User: The target is the autophagy-related protein of Euplotes crassus: MEDYKSGPLATRKAASKKATDKFPSKIPIICQKSTSSVLPSLAKSKFLIPKSLEVLEFERLIRKRISLDEREAIFFLINGKIMPRKDSTMEQVYEKEKDEDGFLYVIYTEENFIG

The starting minibinder is: QEYLVPFREGGATWEVALNLPMMRRELRRVMRLLRDGDLSEQEFAEFNDYFLELRAIYRAAKRQ

Predicted complex (target, then binder):
Amino acid sequence: MEDYKSGPLATRKAASKKATDKFPSKIPIICQKSTSSVLPSLAKSKFLIPKSLEVLEFERLIRKRISLDEREAIFFLINGKIMPRKDSTMEQVYEKEKDEDGFLYVIYTEENFIG
Amino acid sequence: QEYLVPFREGGATWEVALNLPMMRRELRRVMRLLRDGDLSEQEFAEFNDYFLELRAIYRAAKRQ
Repeated sequence: MEDYKSGPLATRKAASKKATDKFPSKIPIICQKSTSSVLPSLAKSKFLIPKSLEVLEFERLIRKRISLDEREAIFFLINGKIMPRKDSTMEQVYEKEKDEDGFLYVIYTEENFIG
Repeated sequence: QEYLVPFREGGATWEVALNLPMMRRELRRVMRLLRDGDLSEQEFAEFNDYFLELRAIYRAAKRQ
């Protein structure tokens, strides 16, 4: 599992708080490519996502951003688990899986991790 | 259909996801912040740049 957090917890908490203070209806997400993945990298890793957005819609947004062909497999991981794809909202995922620092950390890769 | 609108804060860029109705509401919210908000000079510049980007993307999205 790649470590995609950087800096002291207090600094990271301050960053997420600033973002949610400025955008109170949004979820702060760090979305990055797995370091071992051959998929295209995102140019920007920080996202502010509507709480009401469905997980499937978030996936489509990232696929479009990295110009991924529909036929290519992509898996999103949070806390070592595959991100739910169906009728969950981003708010539901955030409340359950957010980091202590207030960010939701998402990694994408072309492979499904086997536990 | 969601669009990504950049919000630049210091050296970092946030991608703010918004659909068309959300962009209209966001334009109104940001305009009120710029007019009446208690913003630092830096925050004002950040939201001003964001407003201009958002308005441009919104106008482009409406033409489609």

Advisor: All structures and binding changes here are computed predictions, unconfirmed by measurement.

User: Binder E9 forms a salt bridge with target K22, and binder W14 nestles among target A19, P28, K46, F47, L48 and F103. Is the E9D, W14Q mutant a weaker or stronger partner?

Advisor: Far weaker, by prediction, with no reliable pose. Glutamine probably fills that largely hydrophobic pocket poorly, though the shorter aspartate may also contribute.

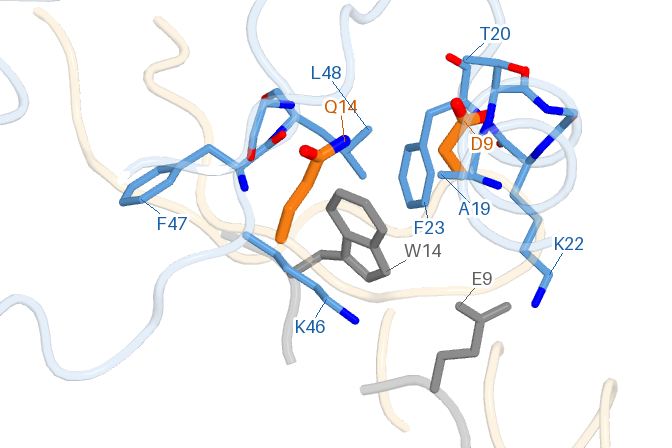
W14Q and E9D overlaid on the template near target K22 and L48, with old side chains gray, new ones orange and target residues blue. Each close-up shows one of several predicted models, with close polar atoms joined by dashes; the text counts only contacts that most of the models share.

User: Binder R29 hydrogen-bonds to the backbone of target K22, a residue binder E43 only grazes. Should I expect R29K with E43Y to leave binding intact or change it?

Advisor: Expect a large change for the worse. The binder finds no clear placement, perhaps because lysine cannot reproduce arginine's bond, but this pair doesn't separate the edits.

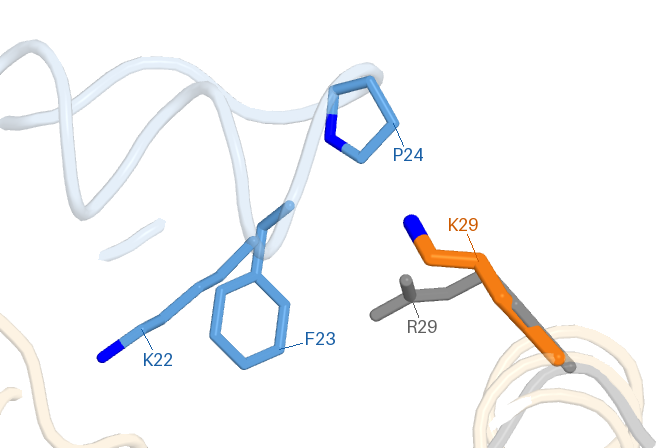
R29K overlaid on the template near target K22 and F23.

User: Binder F7 rests on target K22 and F23, binder E26 brushes that F23, and binder R29 and E46 bond with that K22. Your call on F7E, E26L, R29Q and E46R: keep, cut or indifferent?

Advisor: Cut; predicted binding worsens sharply, leaving no trustworthy pose. Losing a ring and putting positive charge beside a lysine could both hurt.

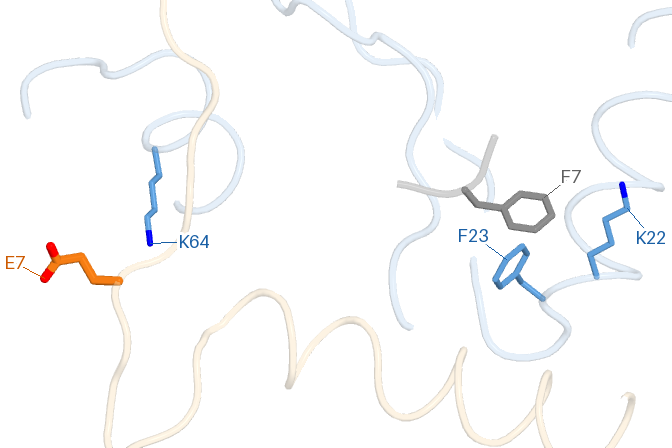
F7E overlaid on the template near target K22 and F23.

User: L4, on the binder's first strand, touches target F47, L61 and R65. Is L4D likely to reinforce the interaction?

Advisor: No, it is predicted to undermine it badly. No dependable pose emerges, probably because burying a carboxylate against hydrophobic side chains is costly.

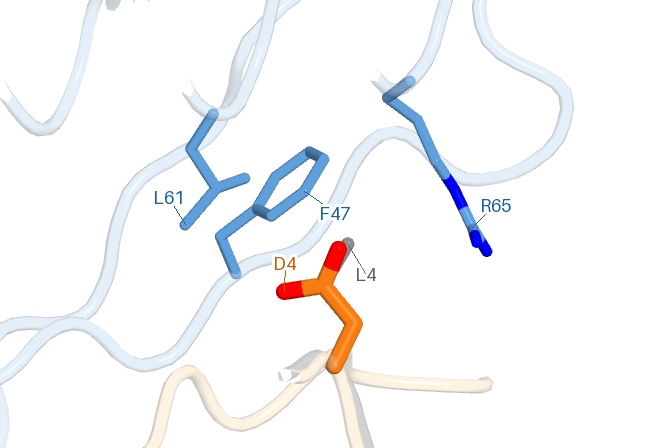
L4D overlaid on the template near target F47, L61 and R65.

User: Binder Q1 skims target K64, and binder E9 pairs with target K22. Is Q1E with E9A favourable or unfavourable?

Advisor: Unfavourable, as modelled. Binder E1 gains a salt bridge to target K64, but A9 hardly reaches target K22, and binder W14 loses target F47. The new bridge apparently fails to repay those losses.

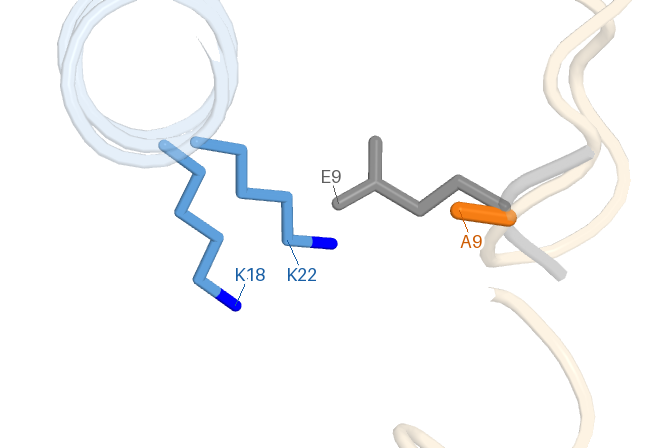
E9A near target K18 and K22.

User: Binder V16 sits against target F23 and L48, and binder M22 against target P50. Would you keep or drop V16W with M22I?

Advisor: Drop it; predicted binding suffers greatly and the pose becomes uncertain. Tryptophan may be too bulky for valine's space, though M22I could share the blame.

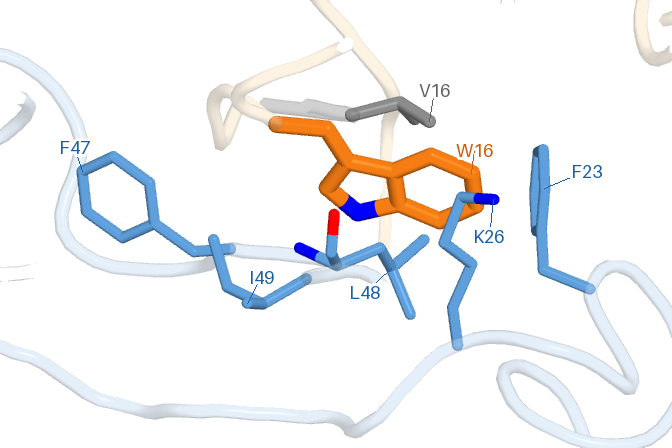
V16W overlaid on the template near target F23 and L48.

User: Binder loop residue E2 touches target L53, near the like charge of target E57. Is E2D a weaker or stronger partner?

Advisor: Neither, the prediction suggests. D2 touches target L61 instead but stays near E57, so any repulsion probably persists. The template is unchanged.

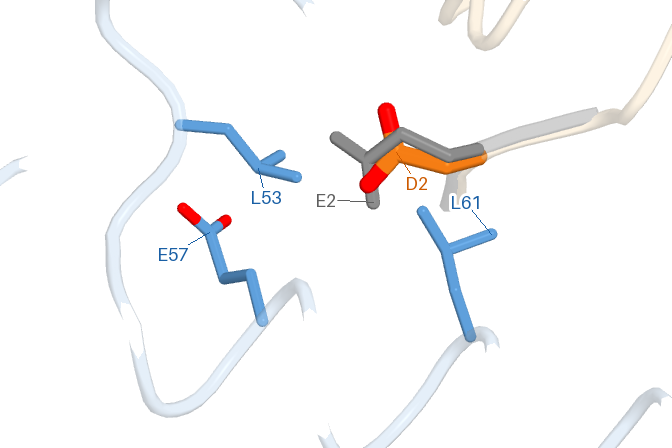
E2D near target L53, E57 and L61.

User: Returning to binder R29 and its bond to the target K22 backbone, should I expect R29K alone to change binding?

Advisor: Yes, much for the worse in the prediction, with no convincing pose. Charge is conserved, so arginine's reach or hydrogen-bonding geometry probably matters.

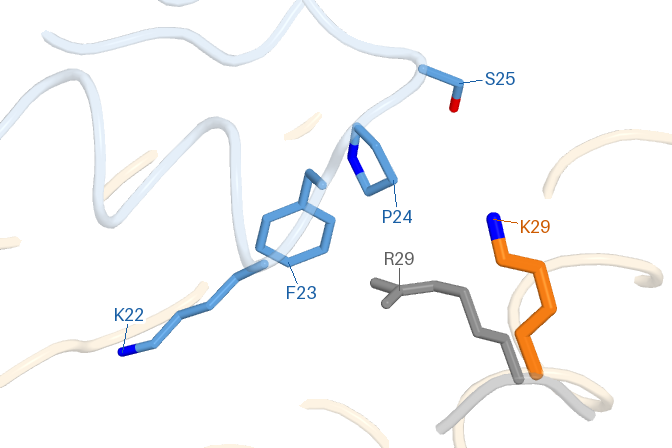
R29K near target K22, F23 and P24.

User: The binder's own F47, on its second helix, leans on target K22. Keep, cut or indifferent on F47W?

Advisor: Keep; predicted binding improves. W47 touches both target K22 and F23, its larger ring presumably covering more surface. This becomes the template.

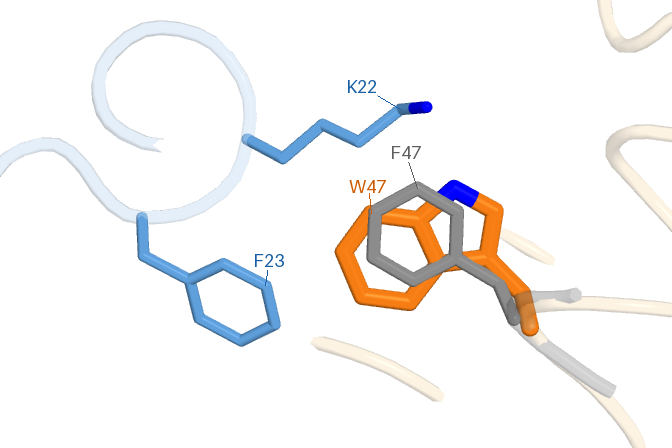
Binder F47W near target K22 and F23.

User: Binder W14 fills the pocket by target L48, while binder E15 touches target K44 and F47 and salt-bridges target R65. Are W14F and E15L likely to reinforce binding?

Advisor: No, it is predicted to stay about level, so the template stands. F14 keeps target A19, K46, L48 and F103 but loses P28 and F47. L15 loses the bridge but retains backbone bonds to target K46 and L48. A smaller ring seems sufficient.

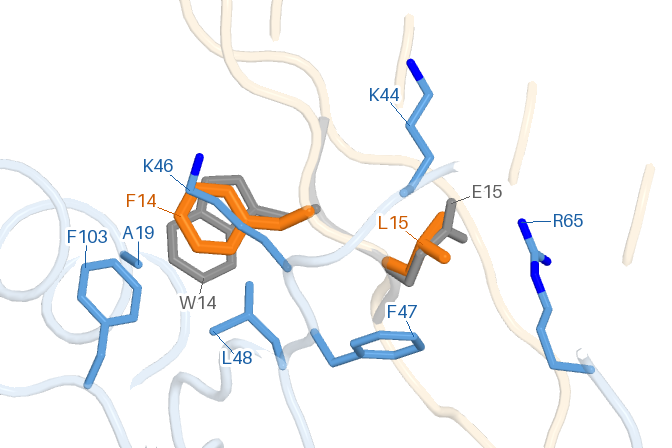
W14F and E15L near target K46, L48 and R65.

User: Binder L4 still lies against target F47, L61 and R65. Is L4R favourable or unfavourable?

Advisor: Strongly unfavourable, as computed, with no settled pose. Both charges fail here, suggesting a need for a hydrophobic side chain.

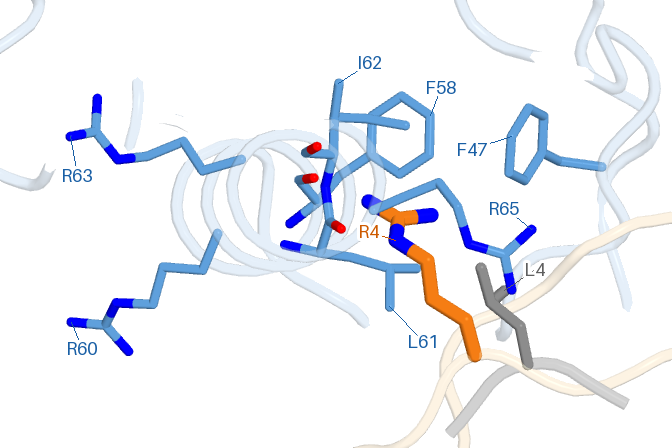
L4R overlaid on the template near target F47, L61 and R65.

User: Would you keep or drop E15L alone, given binder E15's salt bridge to target R65?

Advisor: Either way; predicted binding hardly shifts, and the template stays. L15 touches target K44, F47 and R65 with its backbone bonds intact, and binder E9 gains contact with target K18. The bridge looks dispensable.

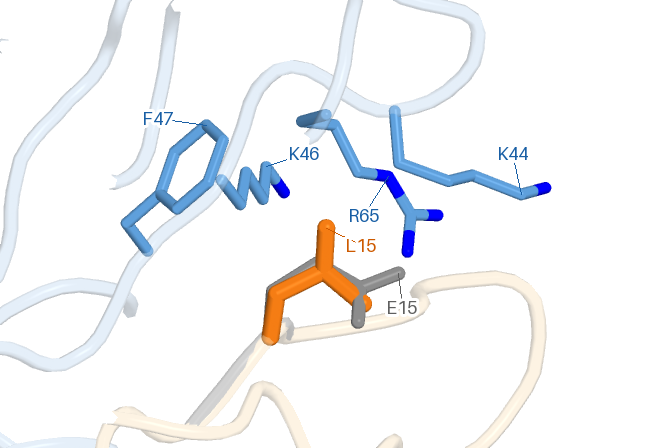
E15L near target K44, F47 and R65.

User: Binder A17 pairs backbones with target L48 and touches target I49. Binder L18 grazes target K26, while target F23 meets binder Y50 and, faintly, E26. Is the A17L, L18Y, E26G, Y50K mutant weaker or stronger?

Advisor: Much weaker, by prediction, and without a credible pose. Lost aromatic packing or a helix loosened by glycine could explain it, but no edit is isolated.

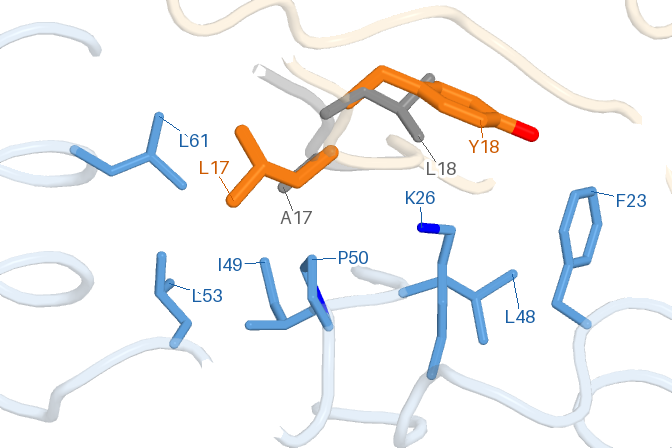
A17L and L18Y near target K26, L48 and I49.

User: Binder E2 now touches target L53 and L61 near E57, and binder A12 scarcely reaches target K46. Binder W14 holds its pocket and E15 its bridge. Should I expect E2I, A12D, W14F and E15L to change binding?

Advisor: Yes, for the better in the prediction, making this the template. I2 keeps both leucine contacts without the like charge, and D12 salt-bridges target K46. F14 and L15 make the same contacts as in their earlier neutral pairing, so the gain probably comes from E2I, A12D or both.

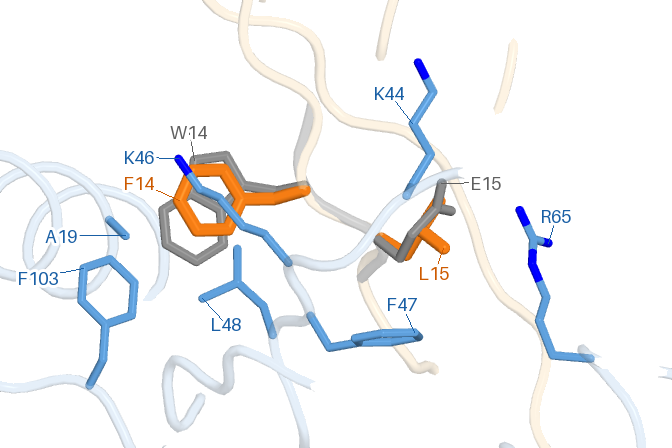
W14F and E15L near target K46, F47 and L48.

User: Binder helix residues R25 and L52 have no lasting target contact. Your call on R25E with L52R?

Advisor: Keep; computed binding improves, and both enter the template. Neither new residue steadily touches the target, so contacts don't explain the gain.

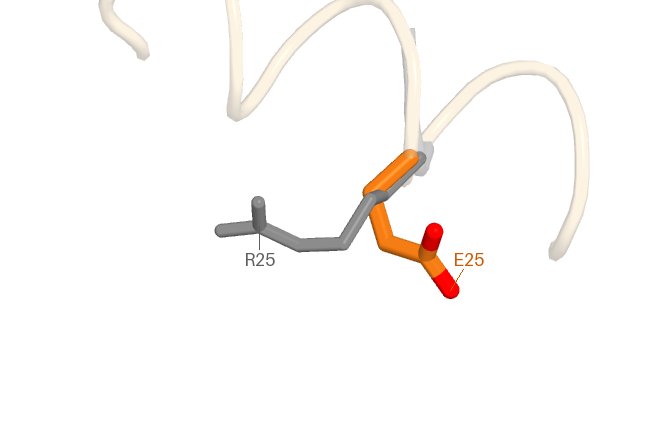
R25E, with no target residue close enough to draw.

User: Binder F7 lies on target K22 and F23, and binder F14 occupies the pocket. Binder A17 meets target L48 and I49, and binder L18 skims target K26. Are F7W, F14V, A17M and L18G likely to reinforce binding?

Advisor: No, they are predicted to undermine it severely. W7 and G18 keep their predecessors' partners, M17 adds target K26, P50, L53 and L61, and binder E26 gains target F23. However, V14 trades target A19 and F103 for F47, and binder I2 loses both leucines. Valine may underfill the pocket while methionine displaces I2.

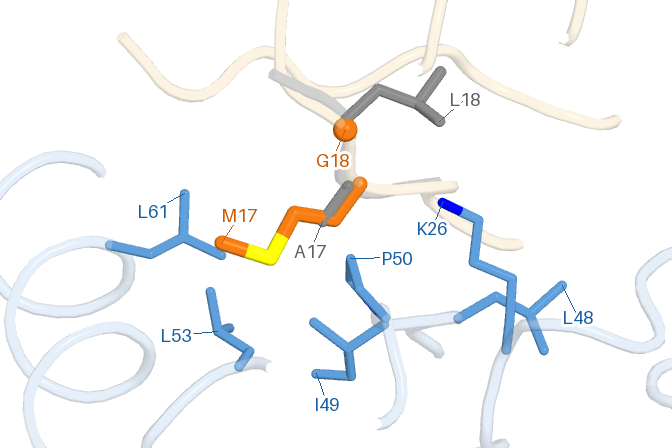
A17M and L18G near target K26, P50, L53 and L61.

User: Binder I2 contacts target L53 and L61, and binder L15 contacts target K44 and F47. Is I2Y with L15Q favourable or unfavourable?

Advisor: Unfavourable, as predicted. Y2 exchanges target L61 for P50, and Q15 keeps its backbone bonds but loses target K44. Either may fit less snugly than the aliphatic residue it replaces.

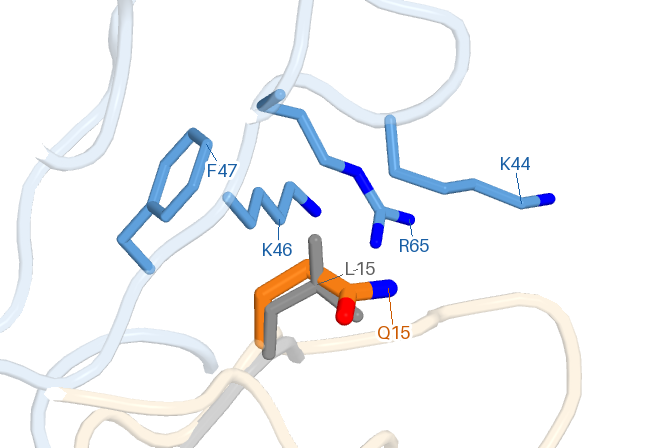
L15Q near target K44 and F47.

User: Which design is best overall, and what does this target want?

Advisor: The template carrying E2I, A12D, W14F, E15L, R25E, F47W and L52R, predicted to bind far better than the start: QIYLVPFREGGDTFLVALNLPMMREELRRVMRLLRDGDLSEQEFAEWNDYFRELRAIYRAAKRQ

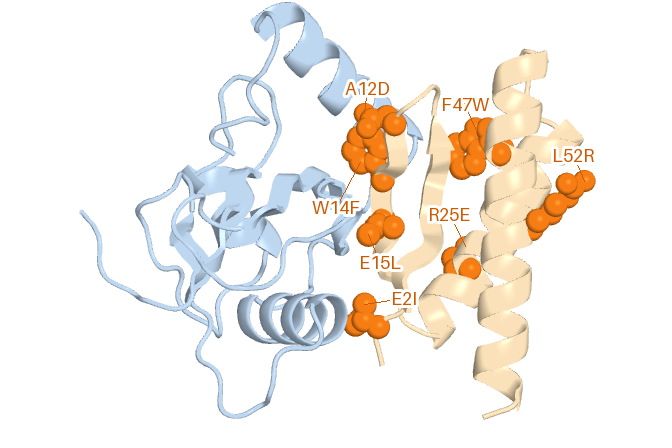
The final complex, with the target pale blue, the binder pale orange and side chains that differ from the start as orange spheres.

The predictions favour a binder strand whose positions 15 and 17 pair with the backbone of target K46 and L48. Along it, they favour tryptophan or phenylalanine at 14 and accept glutamate or leucine at 15. Combined edits suggest an acid at 12 and compact residues at 16 and 17.

Elsewhere on the binder, they favour leucine at 4 and probably isoleucine at 2, both beside target L61. Around target K22 and F23, they favour binder R29 and W47, probably supported by aromatics at 7 and 50 and glutamate at 9.

They argue against charge at binder position 4 and lysine at 29 and, less certainly, against small or polar residues at 14 and added bulk at 16 or 17.